# Side-chain swaps in a minibinder against YceD

The starting design is a 64-residue, three-helix minibinder that sits against the large ribosomal RNA subunit accumulation protein YceD from Pseudomonadota. Every structure and binding outcome here is computed, not measured.

Target sequence, possibly one domain of the protein: MSEYLKSTDYVNAYDLARDRRVISGKVRLTDMPRLREEICPTDAECVFEIKGMTAKKGWPGAVMTLAAKVPLICNHCGKPMEFPIESDVLFRFARDEKEADSIPIDDEDDTEVVVGSEKLNLMEWIEEEILLSLPYVPVHDYACKSDIEAPKQEEPKKENPFAKLKDLQGLRKN

Starting binder: MLERLLNISRYYLEKKNGKPFKEFIRENVLPLLLLYAQGKLSPEKVIDKIYIILRAFFRKIKKQ

Predicted complex (target, then binder):
């Protein structure tokens, strides 16, 4: 029917890598529930390609290519902004969490580690990569004014994150 | 993956130049914990948001 990705579309990550499969298509931004909570209402789509490969040192892997224009709210002026995503991400598939945890943190390979699965959910995988590409504090790339938006209550300036962490631990008991 | 993220966090806290990571925590992670404490985020949501911003931070510093 449609080349739109569905939340029930899976792939065997290891077959993807071994057979060098190519999966491509589109996904509606609002079909991804975690992403939907972070963006403006939109009909925008992400165009993706996932290409299986053998990564360095023989790891099963893949390259994910994403292109999207993500509607966000500028944190400076409160008005809409469009954040472009164009990325290539190289992955290697670990067999389980233990193997993923054993990979040296200072590994020179510029590869993202994902725990592979015989039933890897494509939409969740793409959604996470989009989320990782979004700015923490979206702001326009030009000087914009904030004089028409009342600022929300600002959190107090934090001088010591560990002091605040202790306070939050105490509040967690609540 | 959360355990890997904790191991990476520990590594950078113990690293000689851990100050940028401590500042990142103060500016980006603590506000999320405050929202959770105020009842504005569920436990699952706060974990997801912290996971994402830590992953993004480590991805950026790895590439420098």
């Amino acid at each position: 029917m449609s080349e739109y990705l569905k939340s029930t579309d899976y792939v065997n990550a290891y077959d993807l890598a071994r057979d060098r499969r190519v999966i491509s298509g589109k996904v509606r931004l609002t079909d991804m529930p975690r992403l939907r909570e972070e963006i403006c209402p939109t009909d925008a789509e992400c165009v993706f390609e996932i290409k299986g490969m053998t990564a360095k040192k023989g790891w099963p892997g893949a390259v994910m290519t994403l292109a999207a224009k993500v509607p966000l709210i500028c944190n400076h002026c409160g008005k809409p902004m469009e954040f472009p995503i164009e990325s290539d991400v190289l992955f290697r598939f670990a067999r389980d969490e233990k193997e993923a945890d054993s990979i040296p943190i200072d590994d020179e390979d510029d590869t993202e580690v994902v725990v592979g699965s015989e039933k890897l959910n494509l939409m969740e995988w793409i959604e996470e990569e989009i989320l990782l590409s979004l700015p923490y504090v979206p702001v326009h790339d030009y000087a914009c004014k904030s004089d028409i938006e009342a600022p929300k209550q600002e959190e107090p300036k934090k001088e010591n994150p560990f002091a605040k962490l202790k306070d939050l631990q105490g509040l967690r008991k609540n | 993956m959360l355990e890997r993220l904790l191991n990476i966090s520990r590594y950078y806290l113990e690293k000689k130049n851990g100050k940028p990571f401590k500042e990142f925590i103060r500016e980006n992670v603590l506000p999320l914990l405050l929202l959770y404490a105020q009842g504005k985020l569920s436990p699952e949501k706060v974990i997801d948001k912290i996971y994402i911003i830590l992953r993004a931070f480590f991805r950026k510093i790895k590439k420098q």

Binder helix 3 lies across target Leu131, Leu132 and Tyr136, and its basic residues pair with target Glu37, Glu38, Glu112, Glu128 and Glu129. Helix 1 meets the target loop around Ile105, while helix 2 touches target Tyr136, Leu168 and Leu171. Each step modifies the working design, meaning the best binder so far.

## Step 1: Arg55Lys

Against the starting design, Arg55Lys likely wins on predicted binding. In helix 3, lysine keeps arginine's salt bridge to target Glu128 and its packing against Leu132. The gain may come from a shifted pose, in which binder Lys45 also reaches target Glu38. Lys55 carries forward.

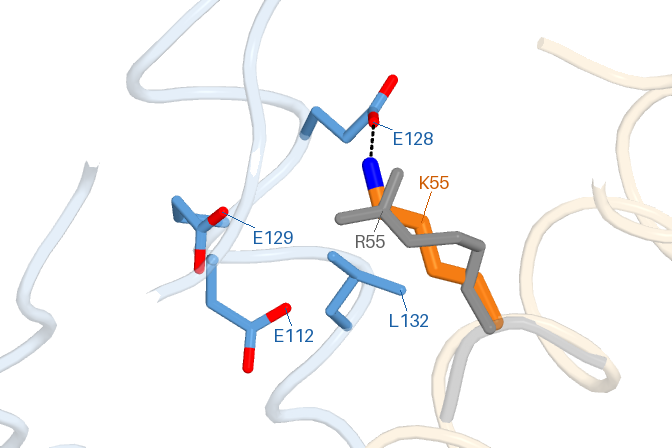
Arg55Lys beside target Glu112, Glu128, Glu129 and Leu132, with the old side chain gray, the new one orange and target residues blue. Only one of the repeated predictions is pictured each time, with dashes for its possible hydrogen bonds; only those that persist from model to model count as bonds in the text.

## Step 2: Lys40Asn, Tyr51Arg and Arg59Lys

Together, Lys40Asn, Tyr51Arg and Arg59Lys greatly weaken predicted binding. The binder can no longer be placed reliably. Beforehand, its loop residue Lys40 has no lasting contact, Tyr51 hydrogen-bonds to target Glu128, and Arg59 bridges target Glu112 and Glu129. The helix 3 swaps are the likelier causes, though neither is isolated.

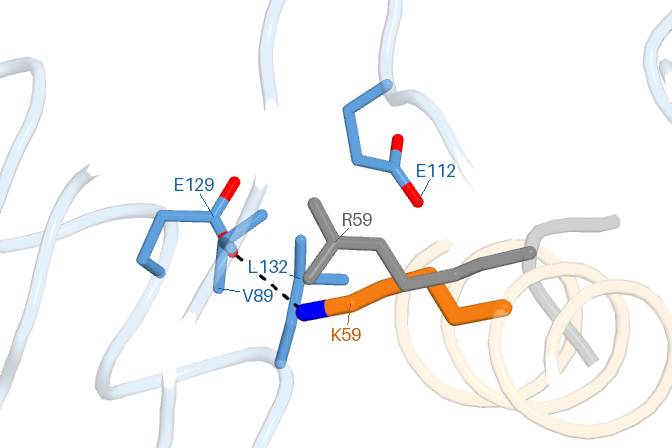
Arg59Lys near target Val89, Glu112, Glu129 and Leu132.

## Step 3: Ala56Lys

With Ala56Lys on the binder, predicted binding is down. This helix 3 alanine only grazes target Leu132, whereas lysine rests against target Leu132 and Tyr136 and hydrogen-bonds to the backbone of Leu131 and Leu134. However, the pose moves, separating binder Asn28 from target Tyr136 and binder Lys45 from target Glu38, which may outweigh the gains.

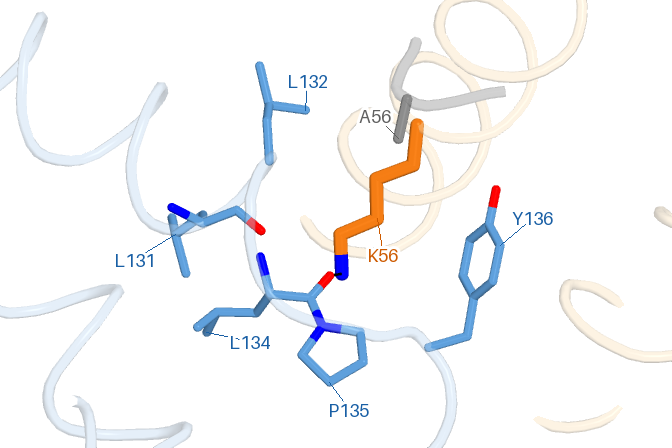
Ala56Lys among target Leu131, Leu132, Leu134 and Tyr136.

## Step 4: Ile8Glu, Ile53Tyr and Lys62Gln

Against the working design, Ile8Glu, Ile53Tyr and Lys62Gln likely win on computed binding. Glu8 in helix 1 still touches target Ile105. Tyr53 stays against target Tyr136 and adds a hydrogen bond through its own backbone. Position 62 moves its hydrogen bonding from the backbone of target Asp109 and Thr111 to that of Ile105. No swap can take sole credit, and all three carry forward.

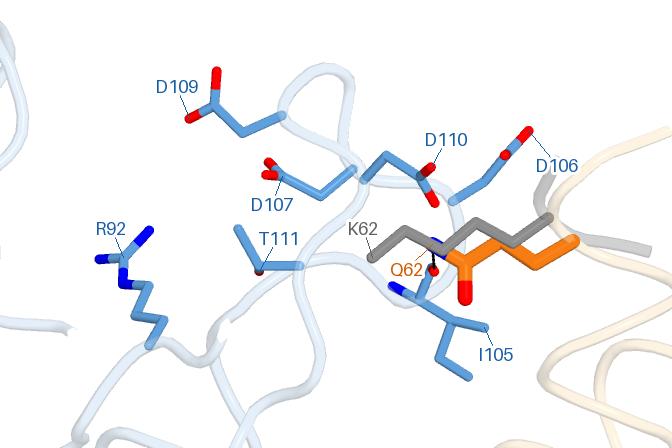
Lys62Gln near target Ile105, Asp109 and Thr111.

## Step 5: Ala56Lys

On this new background, Ala56Lys sharply weakens modelled binding. Lysine retains alanine's contact with target Tyr136 and adds Leu132 and the Leu134 backbone. Binder Asn28 again leaves target Tyr136 as the pose shifts, suggesting that the longer side chain fits only at its neighbours' expense.

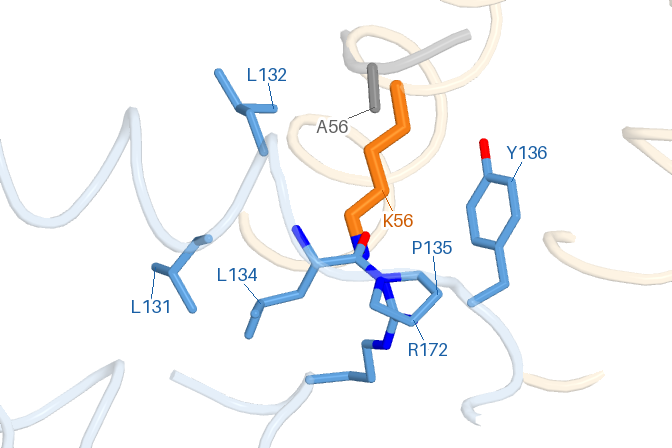
Ala56Lys with target Leu132, Leu134, Tyr136 and Arg172.

## Step 6: Asn28His

Asn28His on the binder brings predicted binding up. Both side chains lie against target Tyr136 from helix 2. Histidine's ring may suit that aromatic neighbour better than an amide does, although no new contact appears. His28 joins the working design.

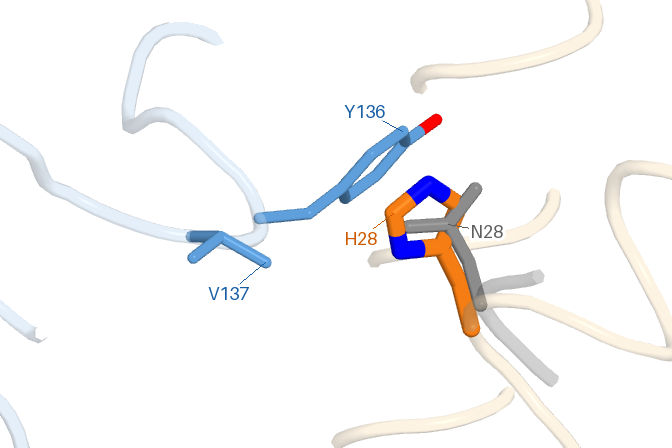
Asn28His beside target Tyr136 and Val137.

## Step 7: Arg4Asp and Lys55Arg

Against the working design, Arg4Asp with Lys55Arg likely loses heavily on predicted binding. Arg4 in helix 1 hydrogen-bonds to the backbone of target Ala100 and Ile103. Aspartate gives that up and puts a negative charge near target Glu97. Position 55 keeps target Glu128 but loses its salt bridge to Glu112, so either swap could contribute.

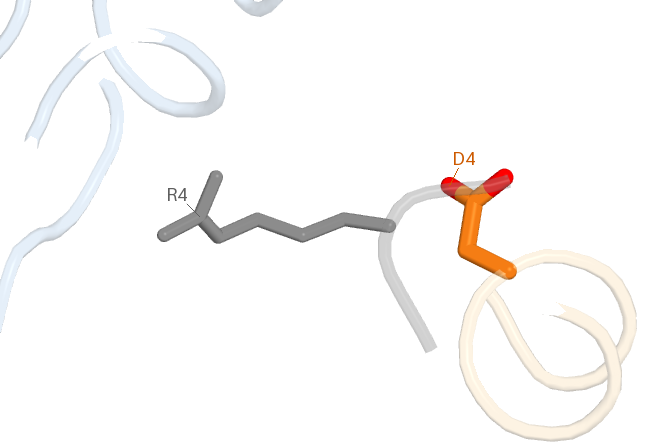
Arg4Asp, with the old binder laid onto the new pose and no target residue near enough to draw.

## Step 8: Arg4Lys and Ala56Leu

Arg4Lys and Ala56Leu together are predicted to weaken binding greatly. Lys4 holds the backbone of target Ala100 and touches Asp101, but releases Ile103 and Val113. Leu56 meets target Leu132 and Tyr136 just as alanine does. Crowding there is plausible, but this step cannot separate the swaps.

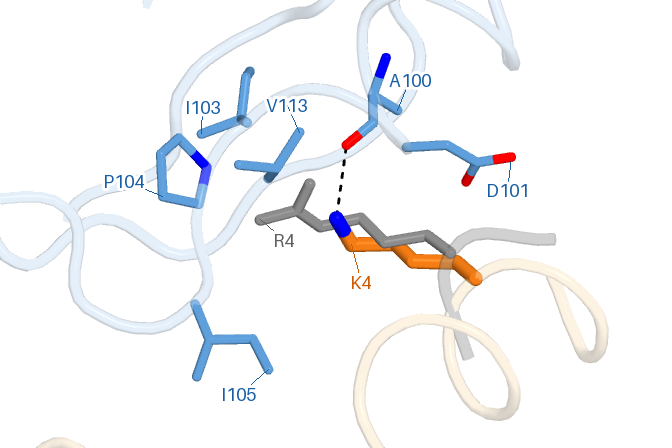
Arg4Lys near target Ala100, Asp101, Ile103 and Val113.

## Step 9: Ala56Lys

With Ala56Lys on the His28-bearing binder, computed binding is down. Lysine keeps the contacts with target Leu132 and Tyr136 and bonds to the Leu134 backbone. The binder shifts, perhaps to make room, and its Arg4 comes off target Val113.

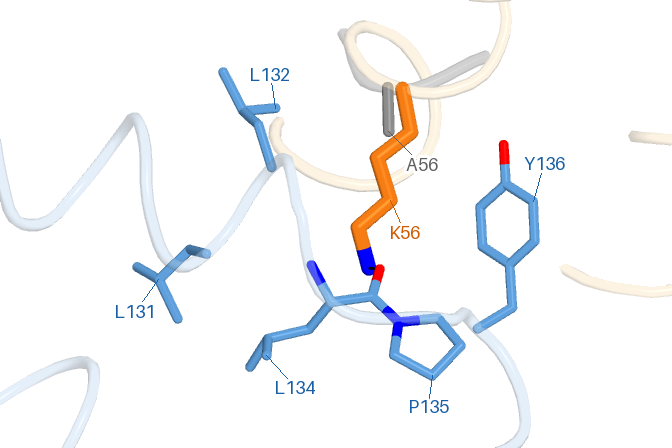
Ala56Lys beside target Leu132, Leu134 and Tyr136.

## Step 10: Lys45Arg and Ile52Tyr

Against the working design, Lys45Arg with Ile52Tyr is expected to lose on binding by a wide margin. Arg45 still pairs with target Glu37 and Glu38, and Tyr52 still meets target Glu128, Leu131 and Leu132. These unchanged helix 3 contacts leave the loss unexplained.

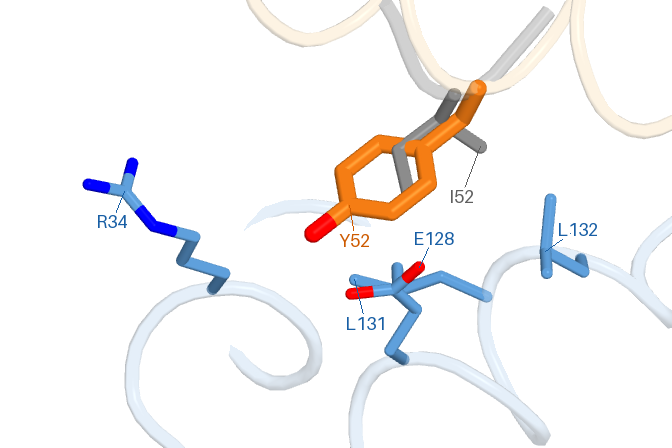
Ile52Tyr among target Arg34, Glu128, Leu131 and Leu132.

## Step 11: Tyr53Pro

Tyr53Pro severely weakens predicted binding. No dependable pose emerges. Tyrosine supplies packing and a backbone hydrogen bond to target Tyr136, whereas proline lacks both the aromatic ring and a backbone NH, and probably distorts helix 3.

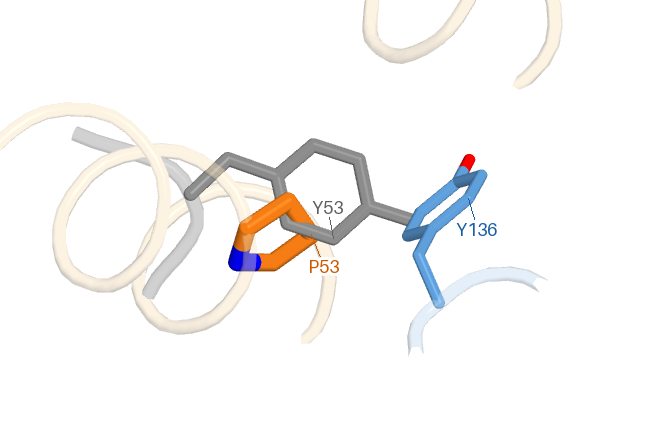
Tyr53Pro beside target Tyr136.

## Step 12: Asn7Leu

With Asn7Leu on the binder, predicted binding is about flat. Asparagine in helix 1 only brushes target Asp101 and Ile105. Leucine settles against Asp101, a charged partner that probably offers it little, while binder Arg4 loses target Val113. The swap is not kept.

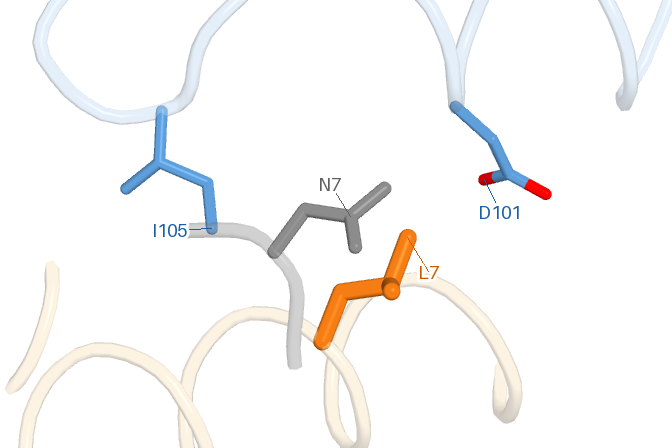
Asn7Leu near target Asp101 and Ile105.

## Step 13: Asn7Arg and Gln62Arg

Against the working design, Asn7Arg with Gln62Arg likely wins on modelled binding. Position 7, previously marginal, now hydrogen-bonds to the backbone of target Asp101 and Ile103 and lies against Ile105. Arg62 trades a bond to the target Ile105 backbone for a salt bridge with target Glu112. Long, positive side chains appear to suit this acidic surface. Both carry forward, their separate contributions unknown.

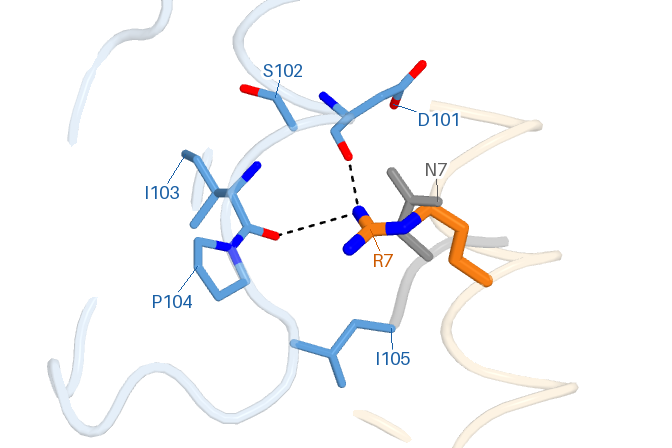
Asn7Arg along target Asp101 through Ile105.

## Step 14: Leu2Met, Arg4Lys and Ser9Ala

Leu2Met, Arg4Lys and Ser9Ala leave predicted binding essentially unchanged. Binder positions 2 and 9 have no persistent contact before or after. Lys4 gives up arginine's hydrogen bonds to the backbone of target Ala100, Ile103 and Pro104, perhaps tolerably because binder Arg7 now holds that loop. This hints that Ala56Leu drives the loss in step 8, though the backgrounds differ. None of the three is kept.

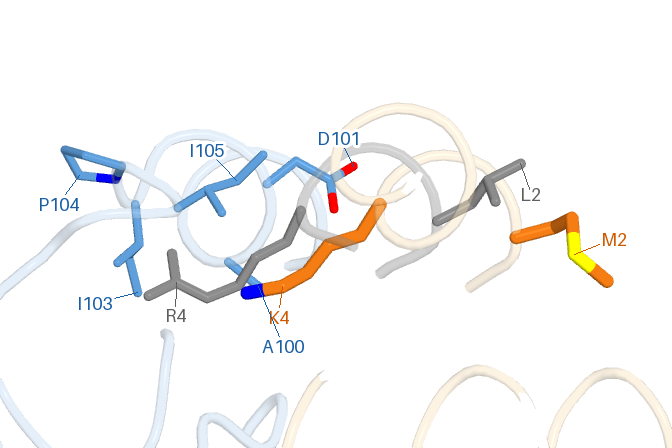
Arg4Lys and Leu2Met with target Ala100, Asp101, Ile103 and Pro104.

## Step 15: Tyr11Leu and Ala56Phe

With Tyr11Leu and Ala56Phe on the binder, computed binding is far down. Leu11 in helix 1 loses tyrosine's contact with target Ile105. Phe56 only skims target Leu132 and leaves Tyr136, which also loses its packing with binder Phe24 and its hydrogen bond with binder Tyr53. The bulky ring may displace the binder, although Tyr11Leu could contribute too.

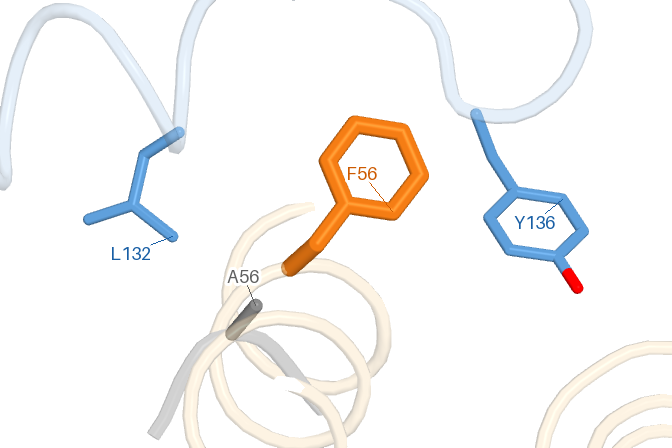
Ala56Phe near target Leu132 and Tyr136.

## Step 16: Ala56Lys

Against the current working design, Ala56Lys likely loses by a large margin on predicted binding. Lysine reaches the backbone of target Leu134 and keeps Leu132, but abandons Tyr136. Binder Met1 and Arg7 lose hydrogen bonds to target Glu97 and Asp101, respectively, and new contacts around target Ile105 apparently fail to compensate.

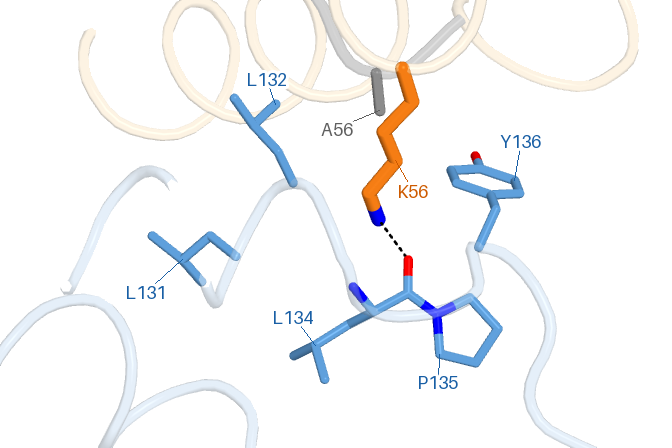
Ala56Lys among target Leu131, Leu132, Leu134 and Tyr136.

## Step 17: Tyr53Phe, Ala56Lys and Lys63Arg

Tyr53Phe, Ala56Lys and Lys63Arg together weaken modelled binding. Phe53 touches target Tyr136 without the backbone hydrogen bond, and Lys56 again exchanges target Tyr136 for the Leu134 backbone. Position 63, scarcely engaged before, forms a salt bridge with target Glu112. That may explain why the loss is milder than with Ala56Lys alone.

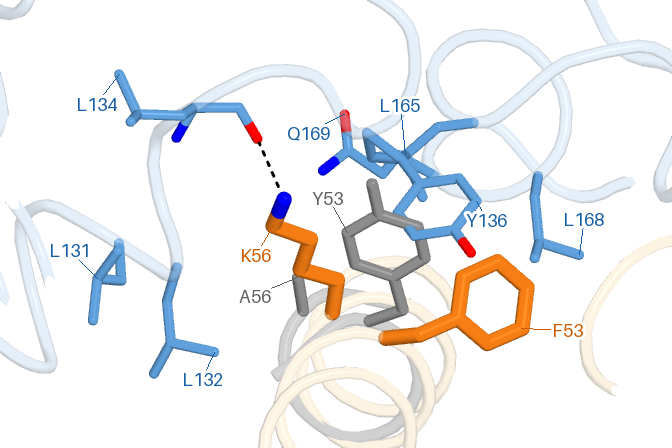
Ala56Lys and Tyr53Phe with target Leu132, Leu134, Tyr136 and Leu165.

## Step 18: Met1Leu, Glu23Met and Lys63Glu

With Met1Leu, Glu23Met and Lys63Glu on the binder, predicted binding falls steeply. Leu1 keeps its backbone bond to target Glu97, and position 23 in helix 2 stays unengaged. Position 63 loses only faint contact with target Asp110 and Glu112. The contacts explain little, though those acidic residues might repel the new glutamate.

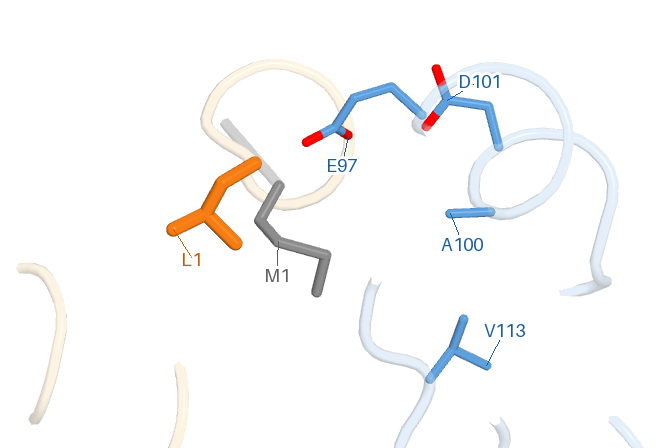
Met1Leu near target Glu97, Ala100, Asp101 and Val113.

## Step 19: Tyr53Phe

Against the working design, Tyr53Phe alone likely loses heavily on computed binding. The ring still meets target Tyr136, but the backbone hydrogen bond disappears, as do bonds from binder Met1 to target Glu97 and binder Arg7 to target Asp101. The swap removes only a side-chain hydroxyl, so these losses presumably follow indirectly from the shifted pose. Tyr53 stays.

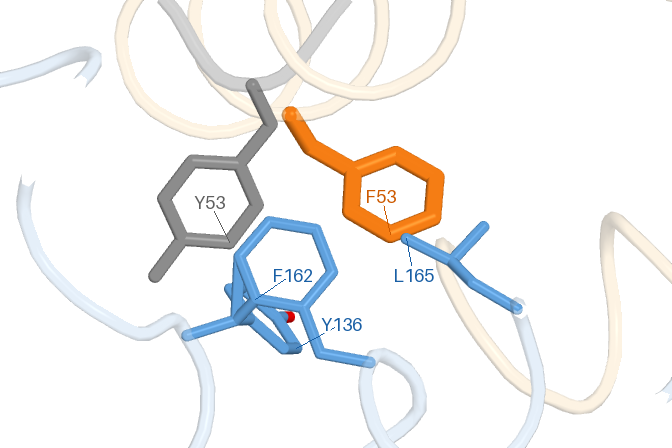
Tyr53Phe beside target Tyr136, Phe162 and Leu165.

## The resulting design

The best design overall comes from step 13 and carries Asn7Arg, Ile8Glu, Asn28His, Ile53Tyr, Arg55Lys and Lys62Arg relative to the start. Its predicted binding is far better than the starting design's, and its interface is modelled with confidence.

Final binder: MLERLLRESRYYLEKKNGKPFKEFIREHVLPLLLLYAQGKLSPEKVIDKIYIYLKAFFRKIRKQ

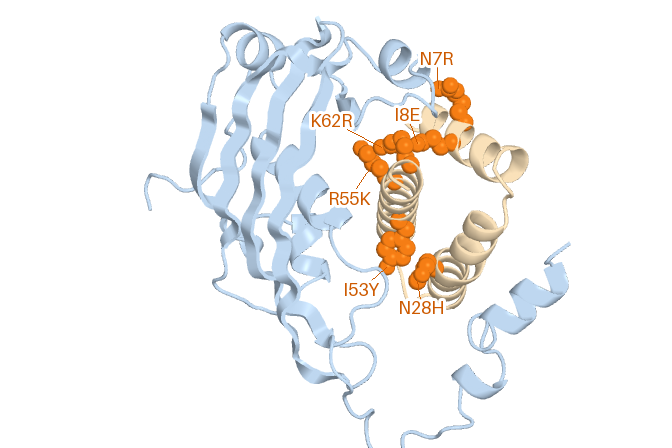
The whole final complex, with the target pale blue, the binder pale orange and side chains that differ from the start as orange spheres.

## What YceD wants from a binder

The predictions favor a helix seated closely on target Leu131, Leu132 and Tyr136, with isoleucine at binder position 52, tyrosine at 53 and a small alanine at 56. Binder Phe24 and His28 add rings around target Tyr136.

Around this core, they favor complementary charge. Binder Lys45 and Lys49 face target Glu37 and Glu38, while binder Lys55, Arg59 and Arg62 serve the cluster of target Glu112, Glu128 and Glu129. Binder Tyr51 also hydrogen-bonds to target Glu128, and binder Asp48 pairs with target Arg34. On helix 1, Arg4 and Arg7 donate hydrogen bonds to the target backbone between Ala100 and Pro104, with lysine apparently tolerable at position 4 when Arg7 is present. Binder Tyr11 and Tyr12 cover target Ile105.

The predictions argue against proline or phenylalanine at binder position 53 and against enlarging position 56, where lysine loses on every background despite its added hydrogen bonding. More tentatively, because the evidence comes from combined swaps, they disfavor tyrosine at 52 and acidic side chains at 4 or 63.